The target is a polyketide cyclase / dehydrase and lipid transport family protein from Pseudomonadota.

Target sequence: MAEVNKLVLIEFTPAQMFELVDRCEEYPLFLPWCGGVDLIGRTETITAATLHINYHGIKAHFSTENAKRYPQEMKLRLTDGPFTHLDGHWRFTALGETACKVEFQLRYQFASKLLEKVLGPVFNHIANTFVDSFVKRAGQVYRAGEGSAA

Starting minibinder sequence: NNNNSSDFGPNGYQIIVNLLNLDGTLSKRVYLEYDPDEDLDDVIEEILRILAALLDQELILRIYVQDKKGEESNIQYFRKTDGKFHPAPDYKPQ

A model of the two together, with the target as the first chain:
């Protein structure tokens, strides 16, 4: 069982960060490892998608169903992929009117030793850089275009 | 990163799985325990099934058994086409 825990403080609102994470179809624009996303469905409380990895000579995919409570949290669970277990949790806690604390927890276990050896380094890199990528993306989307999310 | 460079089984054997790009360059090398009492064809078939289901790209697999002295045996090549790996005995690595 592998585990990743991240916490950052950022000058964007919970809603801004939640919406950035929820727009998974935009992931290929700024995540170098992401070769594509197939959106299966989106409702107010669920986002389901297949994410395609294309990184360091490995092409693979996995699917998640994200249970959402706008704008405070998102719980990810695996619906298809090379894991016996994968659970994720985003939390966005307001810090005044213009900032938030972003917390990300991911726990996962590959379905076999073979899969762990093939995907482990790639997925570990993805998981450990995930939050920082969204921090950078937030600056690109919200700072460059604007003051509208305030 | 800590990539495993060996994974010998109880009798000192391992299986090496080289993931090769179609141009023959190495993408990834994987080391797996091998118990020589297991049927090698069955073990390889399971490896092929798992990797065919996982990996979305075309590639070549070079799979072989290695002992602790580095002696290689049972070298086999497979190519993924149409979602499955097939023997590729005519493949010539660079």
């Amino acid at each position: 069982m592998a585990e990743v825990n991240k916490l950052v403080l950022i000058e964007f609102t919970p809603a801004q960060m939640f919406e950035l994470v929820d727009r998974c179809e935009e992931y290929p624009l700024f995540l170098p490892w992401c070769g594509g996303v197939d959106l299966i469905g989106r409702t107010e409380t669920i986002t389901a998608a297949t994410l395609h990895i294309n990184y360091h000579g490995i092409k693979a995919h996995f699917s998640t169903e994200n249970a959402k409570r706008y704008p405070q949290e998102m719980k990810l669970r695996l619906t298809d992929g090379p894991f016996t277990h994968l659970d994720g949790h985003w939390r966005f806690t307001a810090l005044g009117e213009t900032a938030c604390k972003v917390e990300f927890q991911l726990r996962y276990q590959f379905a076999s030793k073979l899969l762990e050896k093939v995907l482990g380094p790639v997925f570990n890199h993805i998981a450990n850089t995930f939050v920082d990528s969204f921090v950078k993306r937030a600056g690109q989307v919200y700072r460059a275009g604007e003051g509208s999310a305030a | 990163n800590n990539n495993n460079s060996s994974d010998f089984g109880p009798n000192g054997y391992q299986i090496i799985v080289n993931l090769l790009n179609l141009d023959g360059t190495l993408s990834k090398r994987v080391y797996l325990e091998y118990d020589p009492d297991e049927d090698l064809d069955d073990v390889i078939e399971e490896i092929l099934r798992i990797l065919a289901a996982l990996l979305d790209q075309e590639l070549i697999l070079r799979i072989y058994v290695q002992d602790k002295k580095g002696e290689e045996s049972n070298i086999q090549y497979f190519r993924k086409t149409d979602g499955k790996f097939h023997p590729a005995p005519d493949y010539k690595p660079q």

All structures and binding effects described here are predicted by computation, and none has been measured.

## Round 1: Gln57Arg

Gln57Arg, in a binder loop, is predicted to strengthen binding greatly. The glutamine lies against target Ile58 and Lys59 and hydrogen-bonds to the backbone of Gly57 and Lys59, whereas the arginine has no lasting partner. Nearby, the backbone hydrogen bond with target Lys59 passes from binder Asp56 to Leu54, and Asp56 pairs with target Gly57. Binder Leu32 also reaches target Lys113. The gain may come from this rearrangement more than from arginine itself. The substitution is kept.

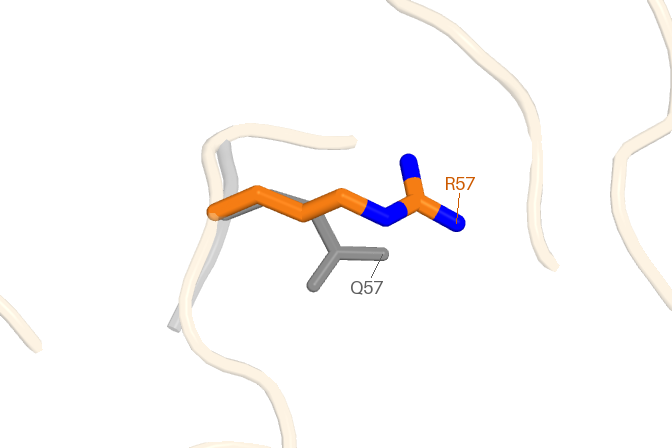
Gln57Arg, with the old binder laid onto the new pose, the old side chain gray and the new one orange; target residues, blue in close-ups, are too distant to appear here. Only one of the repeated predictions is pictured each time, with dashes for its possible hydrogen bonds; a bond that most other predictions lack is treated as absent in the text.

## Round 2: Leu32Gly

Leu32Gly, in the binder's second strand, scores far below the best design so far and is dropped. Leucine rests on Lys113 and Leu114 of a target helix, and without it the binder cannot be placed reliably. Glycine probably costs both nonpolar contact and strand rigidity.

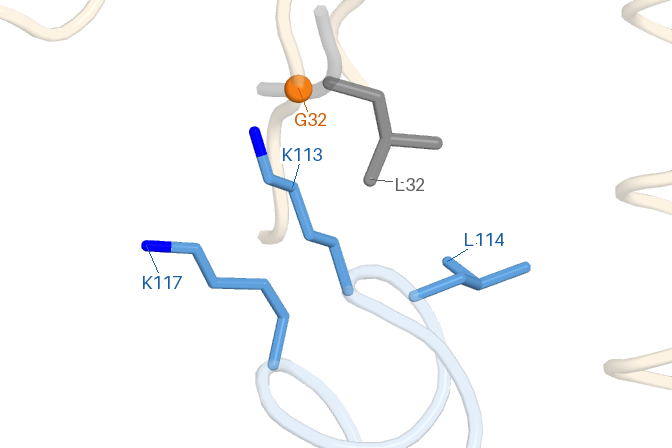
Leu32Gly beside target Lys113, Leu114 and Lys117.

## Round 3: Lys28Val

Lys28Val, on the same strand, is predicted to destabilize the complex severely and is discarded. Lysine leans on target Val118, while the variant has no dependable binding geometry. A short, branched side chain may lack the necessary reach, although this contact alone hardly explains so large a loss.

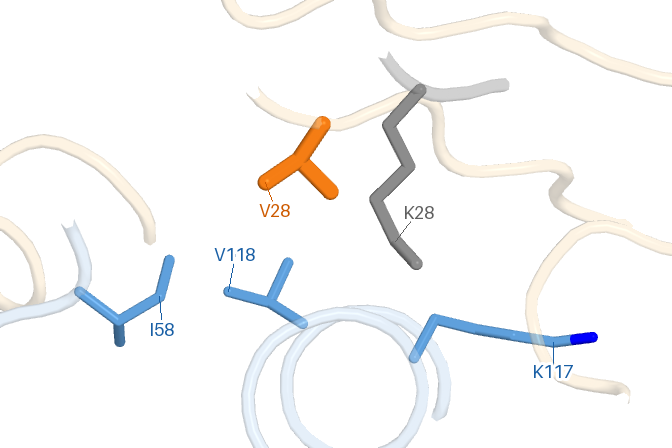
Lys28Val with target Ile58, Lys117 and Val118.

## Round 4: Lys28Trp and Ile50Trp

Together, Lys28Trp and Ile50Trp underperform in silico by a wide margin, and neither is kept. Ile50, in the binder's first helix, ordinarily fits against target Leu114 and Leu115, and Lys28 against target Val118. With the tryptophans, no convincing complex emerges. Their rings may be too bulky, but the effects of the two cannot be separated.

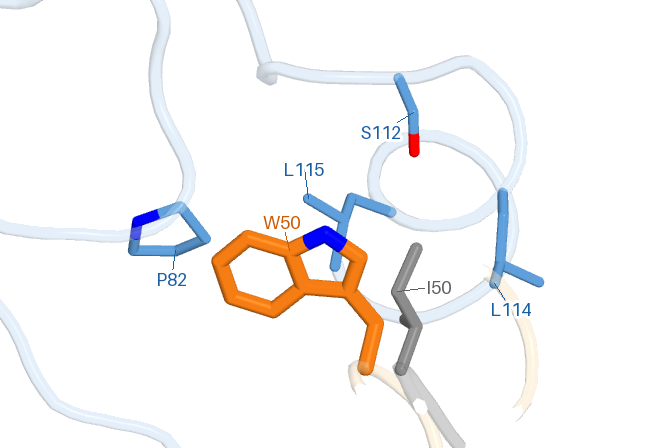
Ile50Trp with target Pro82, Ser112, Leu114 and Leu115.

## Round 5: Leu55Phe

Leu55Phe, in the loop after the binder's first helix, scores above the best design so far and is carried forward. Leucine only grazes target Gly57, Ile58 and Val118, whereas phenylalanine packs against them. The broader ring plausibly fills the space between the target's strand and helix. Binder Asp56 also gains a salt bridge to target Lys59 while losing its backbone bond to Gly57, and binder Leu54 loses contact with target Leu119.

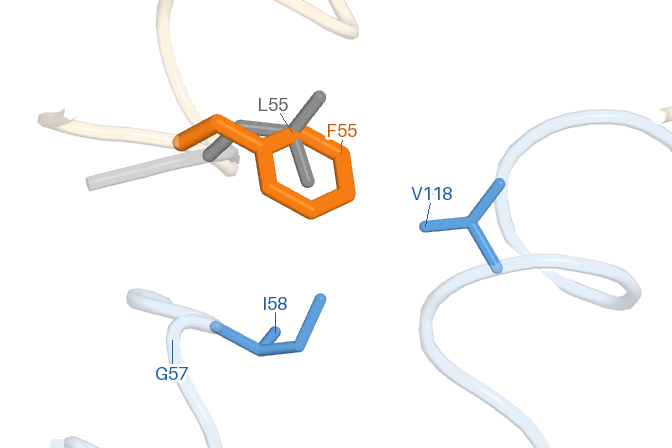
Leu55Phe beside target Gly57, Ile58 and Val118.

## Round 6: Leu54Ser

Leu54Ser, in the binder's first helix, is predicted to weaken binding sharply, so leucine stays. Serine preserves the backbone hydrogen bond with target Lys59 but gives up the packing on Leu115 and Val118. That nonpolar contact appears to be worth much more than the salt bridge that now forms between binder Glu33 and target Lys113.

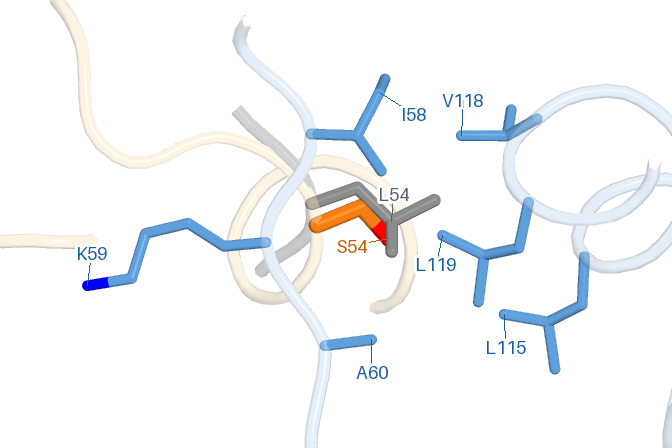
Leu54Ser with target residues including Lys59, Leu115 and Val118.

## Round 7: Glu33Pro and Arg57Gln

The combination of Glu33Pro and Arg57Gln outperforms the best design so far in silico, and both are adopted. In the binder's second strand, proline settles against target Lys113, where glutamate had no persistent contact, and binder Asp7 gains a salt bridge to the same lysine. The restored Gln57 merely brushes target Gly57, without recovering its original hydrogen bonds. Neither substitution can be credited alone, but arginine at 57 is evidently dispensable in this setting.

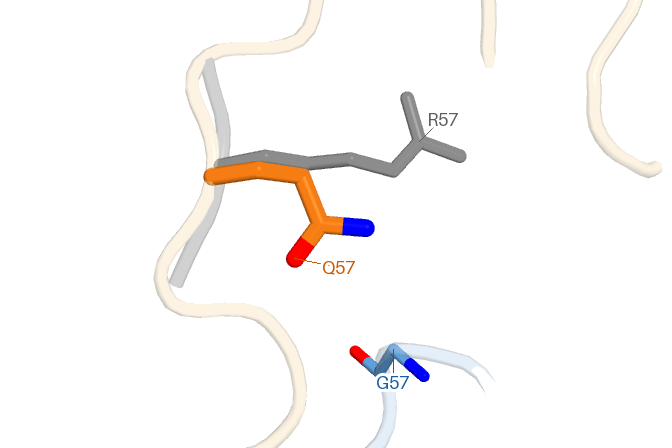
Arg57Gln near target Gly57.

## Round 8: Leu19Ile

Leu19Ile, in the binder's first strand, leaves predicted binding essentially unchanged and is not retained. Neither side chain engages the target consistently, which fits the neutral result.

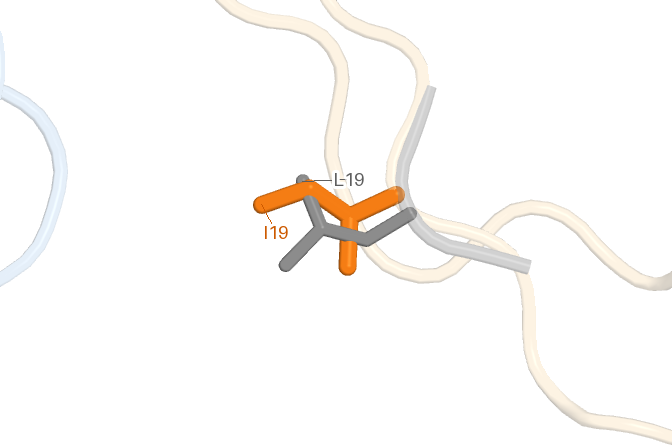
Leu19Ile, with no target residue near enough to draw.

## Round 9: Leu54Ile and Phe55Ile

With Leu54Ile and Phe55Ile, the binder scores below the best design so far, and the pair is set aside. The pose shifts. Ile54 touches target Pro82 and Leu115 but loses Val118 and the backbone bond to Lys59, while Ile55 only skims the surface that phenylalanine covered. Binder Asp56 trades its salt bridge with target Lys59 for a backbone bond. Since both positions remain hydrophobic, shape seems to matter, though either substitution could be responsible.

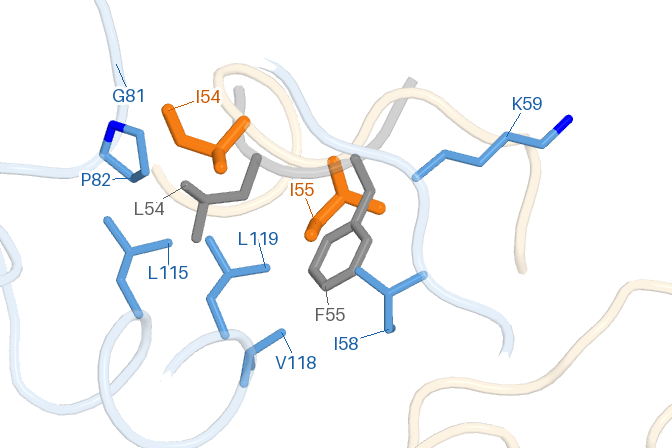
Leu54Ile and Phe55Ile, with the old binder laid onto the new pose, near target Ile58, Lys59, Pro82, Leu115 and Val118.

## Round 10: Lys28Leu and Leu32Pro

Pairing Lys28Leu with Leu32Pro is predicted to destabilize the complex greatly, and both are rejected. Beforehand, Lys28 lightly touches target Val118 and Leu32 covers target Lys113 and Leu114; afterwards, the binder's placement is uncertain. Proline lacks an amide hydrogen and may distort the strand here, even though it is accommodated at 33. Its share of the loss is unknown, since both positions have proved sensitive on their own.

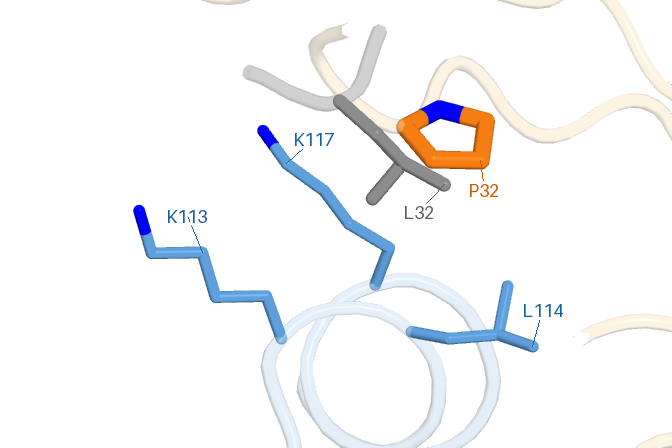
Leu32Pro with target Lys113, Leu114 and Lys117.

## Round 11: Ser27Arg

Ser27Arg, in the binder's second strand, scores level with the best design so far and is not taken up. Serine has no steady partner at this stage, whereas arginine hydrogen-bonds to the backbone of target His56. The cost of ordering and desolvating a long side chain may cancel the benefit.

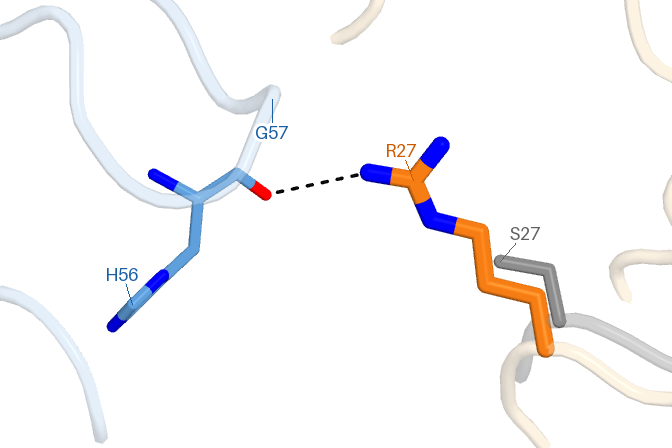
Ser27Arg beside target His56 and Gly57.

## Round 12: Gln76Arg

Gln76Arg makes no appreciable difference in silico, so glutamine remains. The position lies in the binder's fifth strand, and neither residue maintains contact with the target.

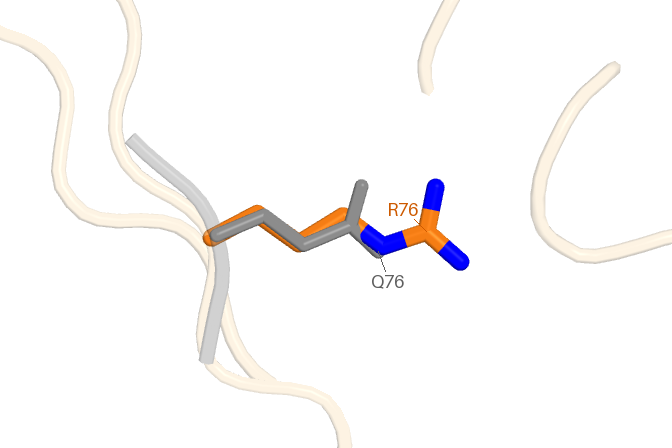
Gln76Arg, with no target residue within drawing distance.

## Round 13: Leu54Lys

Leu54Lys underperforms heavily in silico and is not kept. Lysine still touches target Leu115, forms a salt bridge with Asp80, hydrogen-bonds to the Gly81 backbone and lies against Gly81 and Pro82. However, it gives up leucine's contact with target Val118 and the backbone bond to Lys59, and binder Asp56 loses its salt bridge. The new polar contacts apparently cannot replace a well-seated leucine.

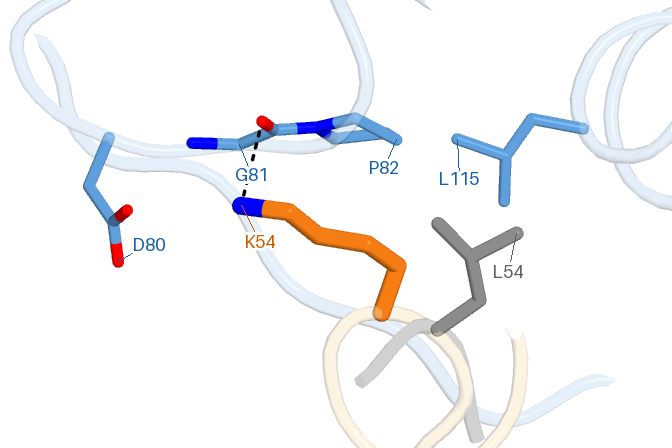
Leu54Lys, with the old binder laid onto the new pose, among target Asp80, Gly81, Pro82 and Leu115.

## Round 14: Val30Gln

Val30Gln, in the binder's second strand, is predicted to weaken binding, and valine is retained. Valine sits against target Lys117, whereas glutamine lies on target Leu114 and Val118. Its polar amide is probably a poor match for these nonpolar side chains.

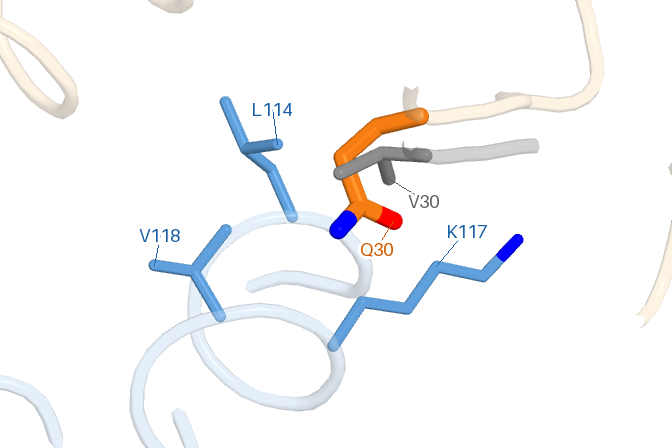
Val30Gln with target Leu114, Lys117 and Val118.

## Round 15: Asp7Leu

Asp7Leu, in the binder's N-terminal loop, scores below the best design so far and is dropped. Aspartate forms salt bridges with target Lys113 and Lys117, while leucine only rests on Lys113. The loss of charge pairing is the likely cause.

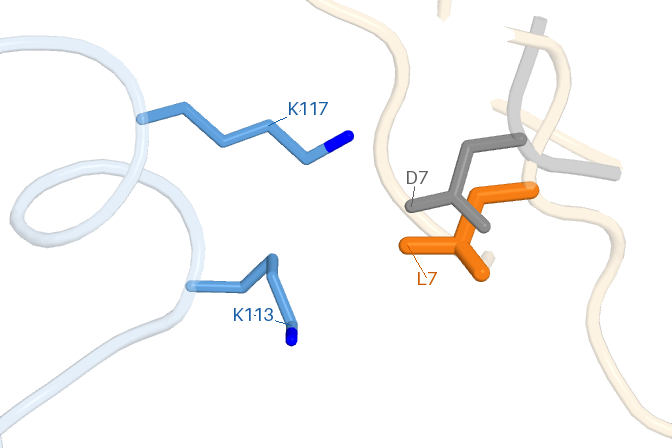
Asp7Leu beside target Lys113 and Lys117.

## Round 16: Leu54Glu

Leu54Glu is predicted to destabilize the complex and is not adopted. In a shifted pose, glutamate contacts target Pro82 and Leu115 but loses Val118 and the backbone bond to Lys59, and the salt bridge from binder Asp56 disappears. Every replacement tried at 54 forfeits its contact with target Val118, which suggests that leucine's fit there matters.

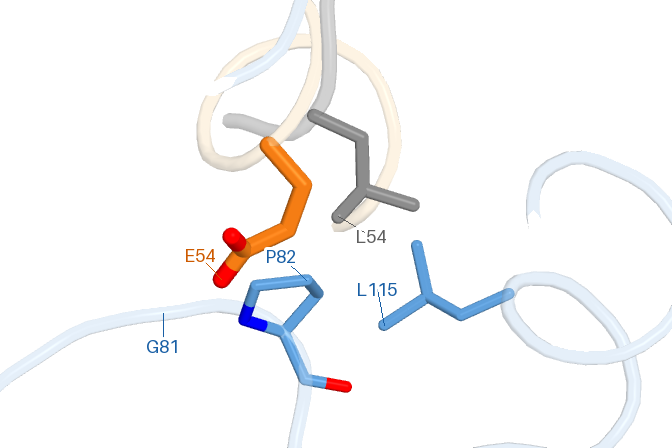
Leu54Glu, with the old binder laid onto the new pose, near target Gly81, Pro82 and Leu115.

## What the predictions favor

The best design overall comes from round 7. It scores far above the start, and its interface is predicted with confidence. Because position 57 has returned to glutamine, it differs only by Glu33Pro and Leu55Phe.

Final sequence: NNNNSSDFGPNGYQIIVNLLNLDGTLSKRVYLPYDPDEDLDDVIEEILRILAALFDQELILRIYVQDKKGEESNIQYFRKTDGKFHPAPDYKPQ

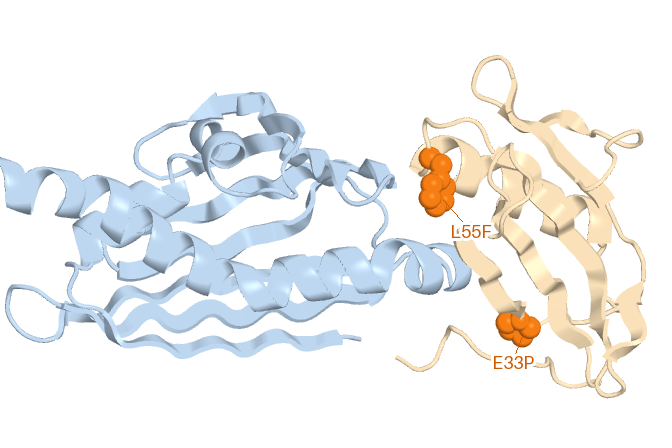
The final complex, with the target pale blue, the binder pale orange and the side chains from Glu33Pro and Leu55Phe as orange spheres.

The predictions favor a closely fitted nonpolar surface against the target helix. Binder Leu32, Ile47, Ile50 and Leu51 gather around target Leu114. Leucine at 54 covers target Leu115 and Val118 while its backbone bonds to Lys59, and an aromatic ring at 55 spans target Ile58 and Val118.

Around this core, the target's lysines suit both acidic and compact nonpolar partners. Binder Asp7 pairs with target Lys113 and Lys117, and binder Asp56 with target Lys59. Binder Val30 and Pro33 lie against target Lys117 and Lys113 respectively, although the proline is never tested alone. Binder Lys28 is best preserved despite its modest contact.

The changes to avoid in the binder are small polar or charged residues at 54, glycine at 32, valine at 28, glutamine at 30 and loss of the charge at 7. Tryptophans at 28 and 50, isoleucines at 54 and 55, and leucine at 28 with proline at 32 are disfavored as pairs. Substitutions away from the interface bring no predicted gain, and added polar contacts do not make up for lost hydrophobic fit.